The target is a putative bacterial pterin-4-alpha-carbinolamine dehydratase.

Target sequence: MAYDRTLLSPDALQTFLTQHPAWKHEGGMIRRTYEAPSFLEGIAFVERVAKAAEAADHHPDIDIRWRKVTLALVTHDAGGLTPRDTALAAEADRLFSEGAAVR

Starting antibody Fv, with each chain numbered sequentially: VH: EVQLVESGGGLVQPGGSLRLSCAASGFTLSSYAIHWVRQAPGKGLEWVASIIPKYDYISYADSVKGRFTISADTSKNTAYLQMNSLRAEDTAVYYCARSEKSKGGSYSTPDYWGQGTLVTVSS VL: DIQMTQSPSSLSASVGDRVTITCRASQSIDGELAWYQQKPGKAPKLLIYSTDKLQSGVPSRFSGSRSGTDFTLTISSLQPEDFATYYCQQGPFASLRLTFGQGTKVEIK

Here is the predicted structure of the unmutated complex.
């Protein structure tokens, strides 16, 4: 294991949820559902997230229901949420925003 | 021996375009992050854009988003920065740099830098 | 984005002095913190990576440390060739967005 497995402090998690209010802490994970303008744009968003996840070697659960994409994150080998989870969540939010604005 | 050589800088009018190249040798570019970092005369370092070619994973600074495009041609072991709609505040030396994946799983620490190429945006 | 604030902006010191440069992150960081040296007309050179690890070929008089959100570069005995500007730099774990401090110019008396 070459990465920090230290669990997020309650304060760090609360700070993240305040800054990213569309994310919810549920069932030991953080989760957000995105609604894309179309199915194909939802798939394109998933692809952008997948690229970031592969680069980070840290992967969300991904559920696709037509235009709704749900990402869920936890660090299984740490037994809870770590900074890797909130960092990738924040990157996913940025990637979703950029998909709406990118030319 | 690891080397990065930037080229393509020069004098351009506002609204113009330039394409910078970053030729890599001594390593396979596709497996690294490649960064463009600029430095305006007398100022500090400012990150511009990054790519990991293996994953086609790209990020831009807000100040250049929509105007600059980073890319890589792995067959030529070269990264590029296409700069459009140039402004006077884009005047800087542009460095390319590489990062390998750390033990922590990030590509956030440039370890080798090129010599830089000067871009001057002036009427 | 996380802001990195370096202090001091400049300093003057004599050969042999212990020099300390501080970089403060605006919030707790989960990425890597690095230190660079830049001499006039040259590209930056990596000195310290991962907060406290010395890059190959860098003299052992350079060291890095951390206390909370404060990161410190120390030169234990300043040499004439250490005249340069020093930058801290960080990037978040899952993003390629790099952030540099504004720099500290070290002048030799």
């Amino acid at each position: 294991m070459a990465y920090d497995r230290t669990l997020l402090s309650p304060d760090a998690l609360q700070t993240f949820l305040t800054q990213h209010p569309a994310w919810k802490h549920e069932g030991g994970m953080i989760r957000r559902t995105y609604e894309a303008p179309s199915f194909l744009e939802g798939i394109a968003f998933v692809e952008r997230v997948a690229k970031a996840a592969e680069a980070a070697d840290h992967h969300p659960d991904i559920d696709i229901r037509w235009r709704k994409v749900t990402l869920a994150l936890v660090t299984h080998d740490a037994g809870g949420l770590t900074p890797r989870d909130t960092a990738l969540a924040a990157e996913a939010d940025r990637l979703f925003s950029e998909g709406a604005a990118v030319r | 021996e690891v080397q990065l050589v930037e080229s393509g800088g020069g004098l351009v009018q506002p609204g113009g375009s330039l394409r910078l190249s970053c030729a890599a040798s001594g390593f396979t570019l596709s497996s690294y992050a490649i960064h463009w970092v600029r430095q305006a005369p007398g100022k500090g370092l400012e990150w511009v854009a990054s790519i990991i070619p293996k994953y086609d994973y790209i990020s831009y600074a807000d100040s250049v988003k929509g105007r600059f495009t980073i890319s890589a041609d792995t067959s030529k072991n070269t990264a590029y920065l296409q700069m459009n709609s140039l402004r006077a505040e884009d005047t800087a030396v542009y460095y390319c740099a590489r990062s390998e994946k750390s033990k922590g799983g990030s590509y956030s620490t440039p370890d080798y830098w090129g010599q830089g190429t000067l871009v001057t945006v002036s009427s | 984005d996380i802001q990195m604030t370096q202090s001091p902006s400049s300093l003057s010191a004599s050969v042999g002095d212990r020099v300390t440069i501080t970089c403060r992150a605006s919030q707790s960081i989960d990425g890597e913190l690095a230190w660079y040296q830049q001499k006039p007309g040259k590209a930056p050179k990596l000195l310290i990576y991962s907060t406290d690890k010395l890059q190959s070929g860098v003299p052992s008089r350079f060291s890095g440390s951390r206390s909370g959100t404060d990161f410190t570069l120390t030169i234990s005995s300043l040499q004439p060739e250490d005249f340069a500007t020093y930058y801290c730099q960080q990037g978040p774990f899952a993003s390629l967005r790099l952030t540099f401090g504004q720099g500290t110019k070290v002048e030799i008396k």

All structures and binding effects here are computed predictions that only experiments could confirm.

## Variant 1

What happens when heavy Y55W/Y57H in CDR-H2 is combined with light F93L in CDR-L3?

The variant scores below the starting design, which remains the parent sequence. Heavy W55 rests on target E54 and A55 as the tyrosine does, but heavy H57 loses the packing on target A55 and the hydrogen bond to E91. Light L93 keeps target A87 while trading A56, H58 and R84 for P83. Either shortened side chain could be responsible.

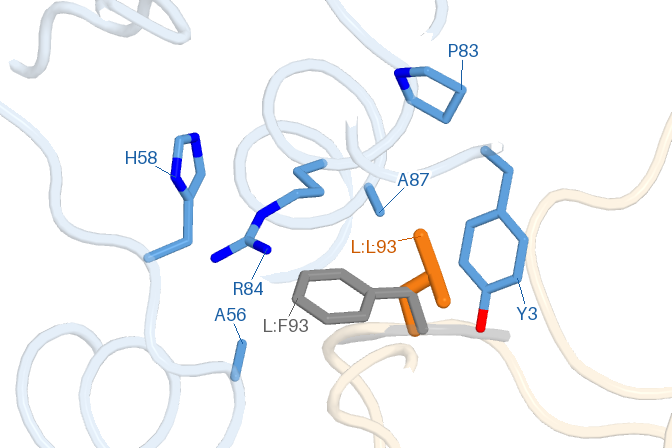
Light F93L beside target A56, H58, P83, R84 and A87, with the old side chain gray, the new one orange and target residues blue. Throughout, dashed lines are the polar contacts of just the one model drawn; the text counts only contacts that most of the models share.

## Variant 2

How does heavy D56S/S59K in CDR-H2 fare alongside light S95A in CDR-L3?

It brings a predicted loss. Heavy K59 exchanges a hydrogen bond to target R94 for salt bridges with E91 and E98, while light A95 only grazes the target. Heavy S56 lies against target K51 but has no charge to preserve the salt bridge, a cost that may outweigh the new pairing.

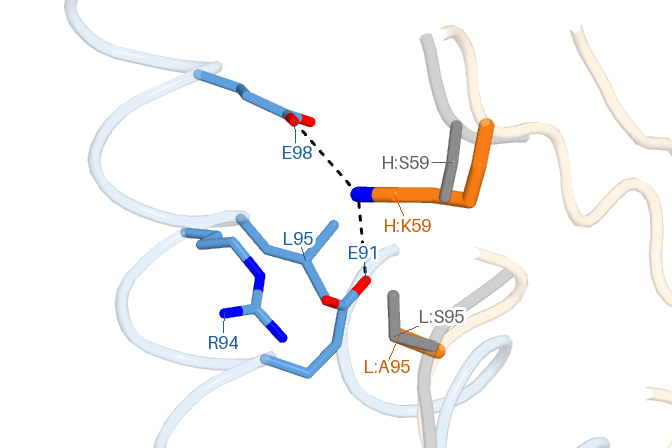
Heavy S59K and light S95A with target E91, R94, L95 and E98.

## Variant 3

What follows from replacing tyrosines in CDR-H2 and CDR-H3 through heavy Y55H/Y57I/Y107I?

These substitutions are predicted to destabilize the complex. Heavy H55 and I107 merely brush the target helix bearing E54 and A55, and heavy I57 packs only against target K51. The antibody shifts, and heavy D56 loses its salt bridge. Broad rings probably cover this alanine-rich surface better.

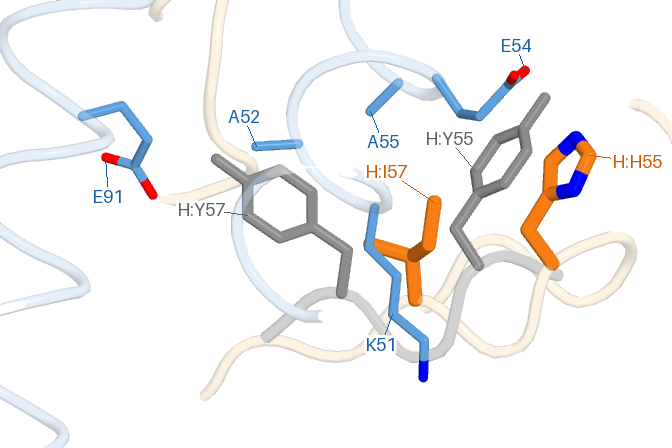
Heavy Y55H/Y57I with target K51, A52, E54, A55 and E91.

## Variant 4

Where does heavy Y57V/K103D score relative to the parent sequence?

It scores below it. Heavy V57 retains target K51 but loses A52, A55 and the hydrogen bond to E91. Heavy position 103, in CDR-H3, skims target A2 and Y3 with either charge, so the missing ring and hydroxyl are the likelier cause.

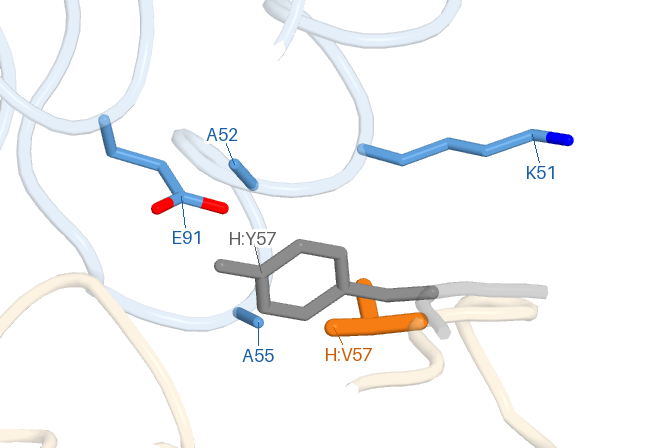
Heavy Y57V with target K51, A52, A55 and E91.

## Variant 5

What is the effect of heavy I52L in CDR-H2 with light S95D?

The result is a large predicted loss. In the parent sequence, heavy I52 just reaches target A55, and light S95 just reaches target E91. The variant cannot be placed reliably, so its contacts offer no explanation. Repulsion between the new aspartate and E91 is only a possibility.

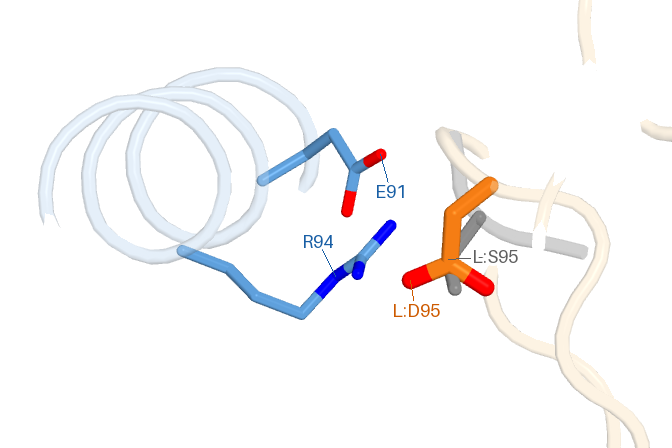
Light S95D with target E91 and R94.

## Variant 6

How does the complex respond to heavy K103E with light D30Y in CDR-L1?

The pair is predicted to stabilize it, and this variant becomes the parent sequence. Light Y30 extends the aspartate's packing on target P83 to R84. Heavy E103 stays at the fringe of the target's N-terminus, and heavy G104 loses its backbone hydrogen bond to target A2. The ring's added surface plausibly helps, though neither substitution is tested alone.

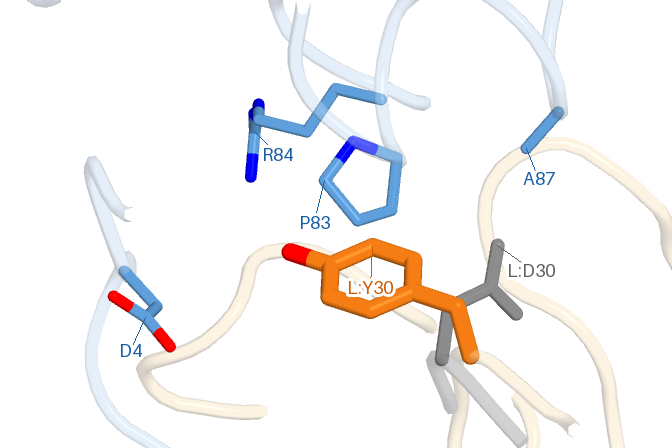
Light D30Y with target D4, P83, R84 and A87.

## Variant 7

What comes of heavy D56E together with light Y30G?

The variant scores below the new parent sequence. Heavy E56 preserves the salt bridge to target K51 and packs against it, while heavy Y57 loses its own packing there. Light G30, lacking a side chain, gives up target R84 and scarcely meets P83. The loss could arise at either site.

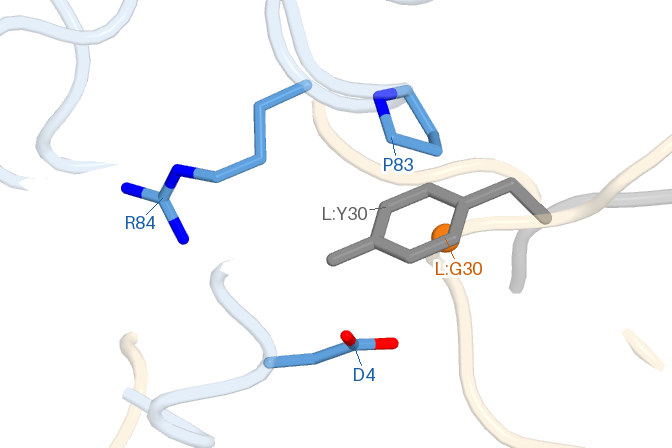
Light Y30G with target D4, P83 and R84.

## Variant 8

How do larger CDR3 side chains, heavy E103F/G105V and light A94H, change the prediction?

They give a predicted loss. Neither new heavy residue settles on the target, and light H94 packs against target A87 in place of L88. Heavy G104 loses its hydrogen bond to target R84, and light F93 leaves target A56 and H58. The added bulk seems to disturb its neighbors.

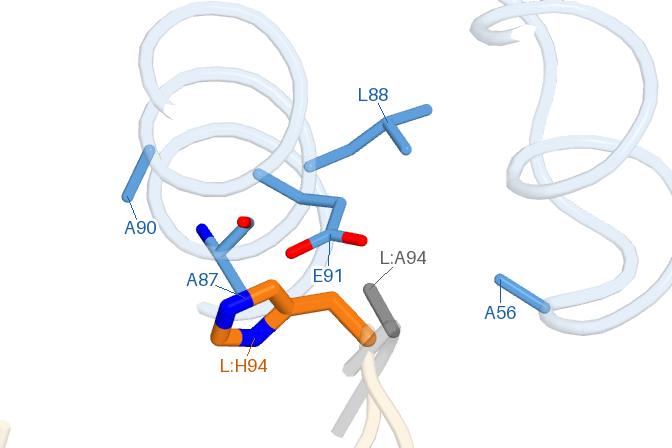
Light A94H with target A56, A87, L88, A90 and E91.

## Variant 9

What does heavy Y57V do in the company of light S50I/R97T?

The combination is predicted to destabilize the complex. Heavy V57 again holds only target K51, and light I50 in CDR-L2 makes no lasting contact. Light T97 in CDR-L3 still packs against target R94 while removing a nearby positive charge. Any relief from repulsion appears too small to offset the missing tyrosine.

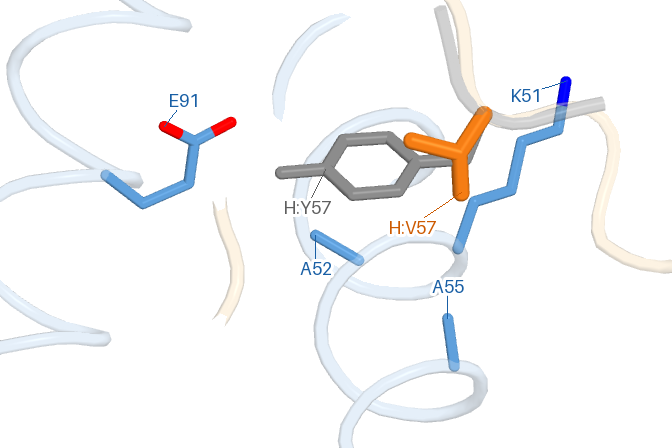
Heavy Y57V beside target K51, A52, A55 and E91.

## Variant 10

Which way does heavy S102Y/E103I with light Y30E move the design?

It falls below the parent sequence. In CDR-H3, heavy Y102 only grazes target M1, and heavy I103 finds no steady partner. Light E30 keeps target P83 but loses R84 despite their opposite charges, while light F93 trades target A56 and H58 for P83. Negative charge seems a poor replacement for the ring's packing.

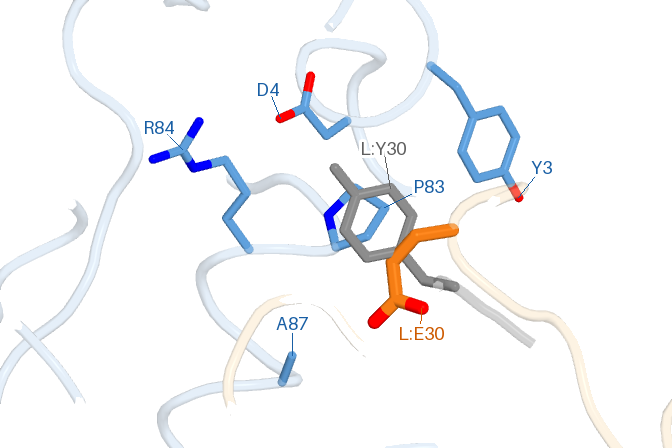
Light Y30E with target Y3, D4, P83, R84 and A87.

## Variant 11

What results from heavy G104F in CDR-H3 with light S95K?

The variant scores far below the parent sequence. Heavy F104 keeps the backbone hydrogen bond to target R84 and adds packing on M1. Light K95 loses the hydrogen bond that serine now makes to target E91 and forms no salt bridge instead. Heavy Y57 and light F93 also shed packing, suggesting that the larger residues unsettle the wider interface.

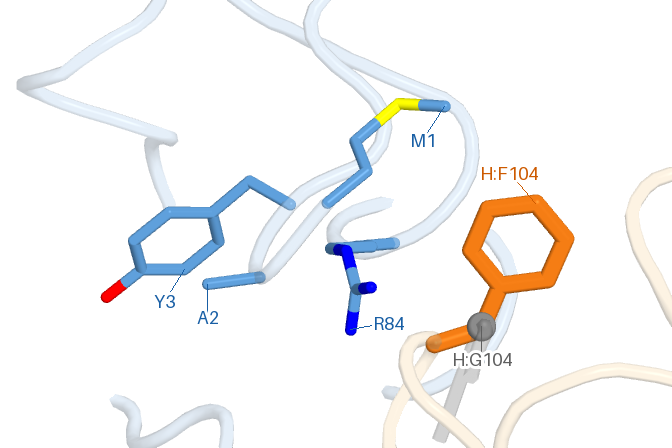
Heavy G104F with target M1, A2, Y3 and R84.

## Variant 12

What does light L33F in CDR-L1 do on its own?

It yields a predicted gain and joins the parent sequence. Neither leucine nor phenylalanine holds a steady contact with the target, so contacts do not explain the result. The ring might support the loop from within the antibody.

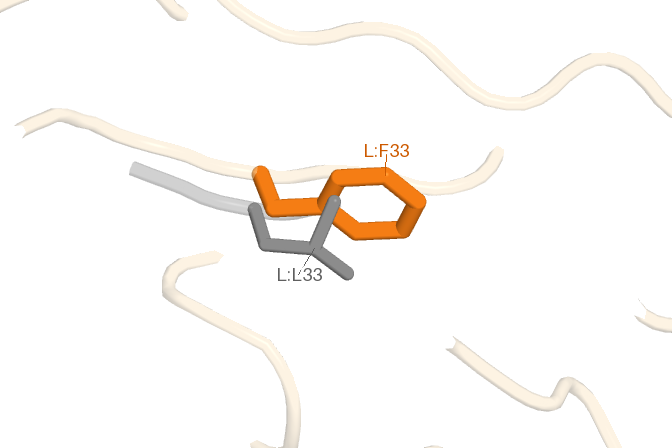
Light L33F, with no target residue close enough to be drawn.

## Variant 13

How does heavy Y32S/G104S compare with the updated parent sequence?

It scores below it. Heavy position 32 in CDR-H1 has no lasting target contact before or after, and heavy S104 retains the backbone hydrogen bond to target R84. The contacts leave this unexplained, though altered loop shape is conceivable.

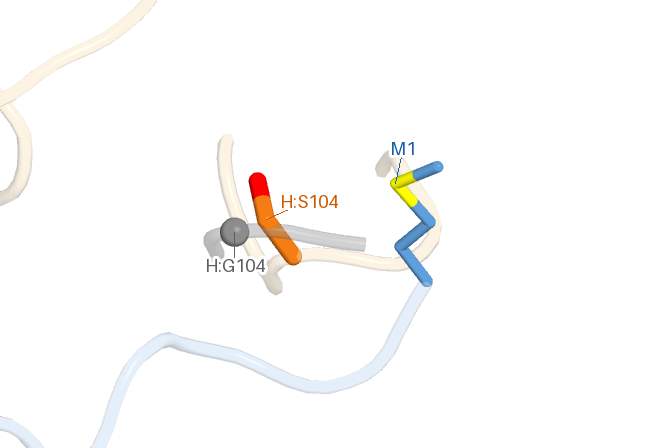
Heavy G104S with target M1.

## Variant 14

What is predicted for heavy I52L/D56Y/G105T?

It is predicted to destabilize the complex greatly. Heavy L52 gains packing on target A55, but heavy Y56 forfeits the salt bridge and backbone hydrogen bond to target K51. Heavy T105 has no steady contact, heavy K101 loses its hydrogen bond to target A55, and light Y30 leaves target R84. The missing charge may matter, although heavy I52L also accompanies the large loss in variant 5.

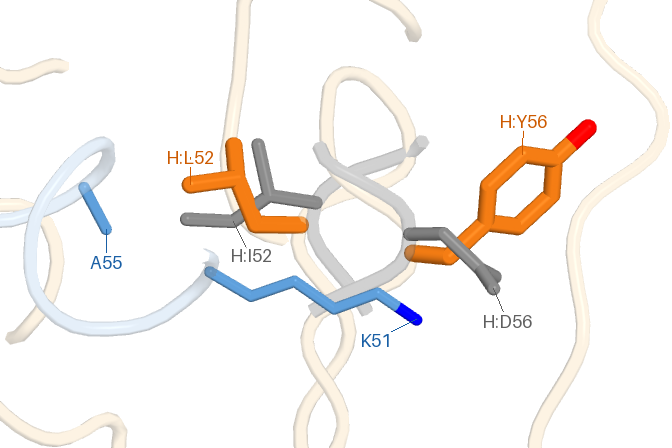
Heavy I52L/D56Y with target K51 and A55.

## Variant 15

How does heavy S59R perform with light Y30R/S95G?

The variant scores above the parent sequence and replaces it. Where serine only brushes target R94, heavy R59 forms salt bridges with target E91 and E98, despite R94's nearby positive charge. Light R30 moves from target P83 and R84 to T86 and A87 and hydrogen-bonds to target Q19, as light Q27 now does too.

Light G95 gives up the hydrogen bond to target E91, but may leave room for the heavy arginine. Lysine makes the same bridges in variant 2, a predicted loss, so the accompanying substitutions may matter as much as the bridges.

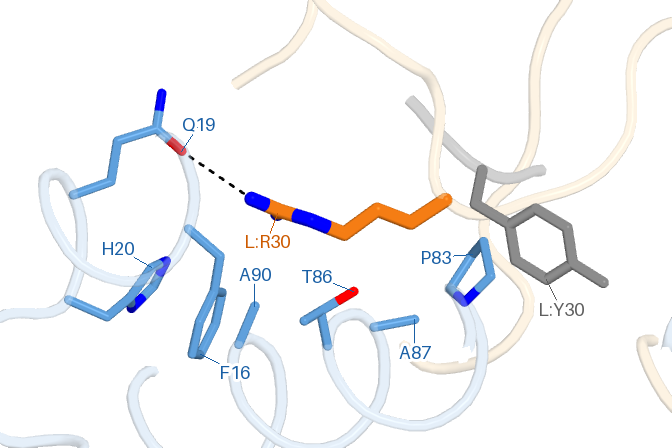
Light Y30R with target Q19, P83, T86, A87 and neighboring residues.

## What the predictions favor

Variant 15 is the best design overall and scores far above the start. It carries heavy S59R/K103E and light D30R/L33F/S95G, and its interface is modelled with confidence.

Final sequence: VH: EVQLVESGGGLVQPGGSLRLSCAASGFTLSSYAIHWVRQAPGKGLEWVASIIPKYDYIRYADSVKGRFTISADTSKNTAYLQMNSLRAEDTAVYYCARSEKSEGGSYSTPDYWGQGTLVTVSS VL: DIQMTQSPSSLSASVGDRVTITCRASQSIRGEFAWYQQKPGKAPKLLIYSTDKLQSGVPSRFSGSRSGTDFTLTISSLQPEDFATYYCQQGPFAGLRLTFGQGTKVEIK

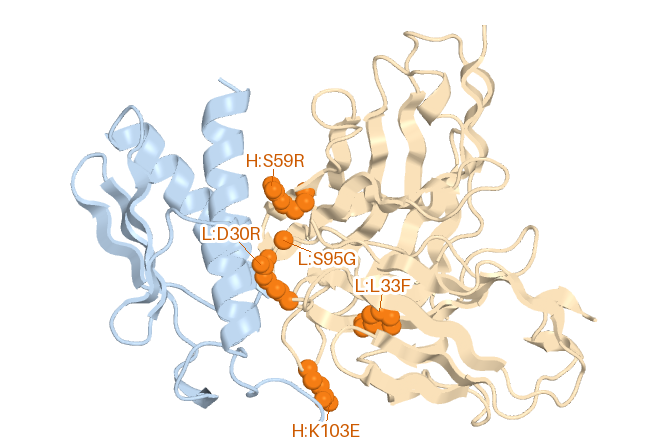
The whole final complex, with the target pale blue, the binder pale orange and side chains that differ from the start as orange spheres.

Along the target helix from K51 to A55, the predictions favor tyrosines at heavy 55, 57 and 107, with heavy D56 pairing with target K51. Heavy Y57 has the most support: its ring covers small alanines, its hydroxyl reaches target E91, and every variant replacing it scores lower.

Along the target helix from P83 to E98, they favor long positive side chains at heavy 59 and 65 facing the glutamates, an aromatic at light 93 and a small residue at light 94. Light 30 does best with a large side chain able to pack and hydrogen-bond, such as arginine. Behind the interface, light F33 is the only individually demonstrated predicted gain.

The predictions favor keeping heavy I52 and the glycines at heavy 104 and 105, and avoiding charge at light 95, a neutral residue at heavy 56, and glycine or an acid at light 30. Because those substitutions come in combinations, each preference remains an inference.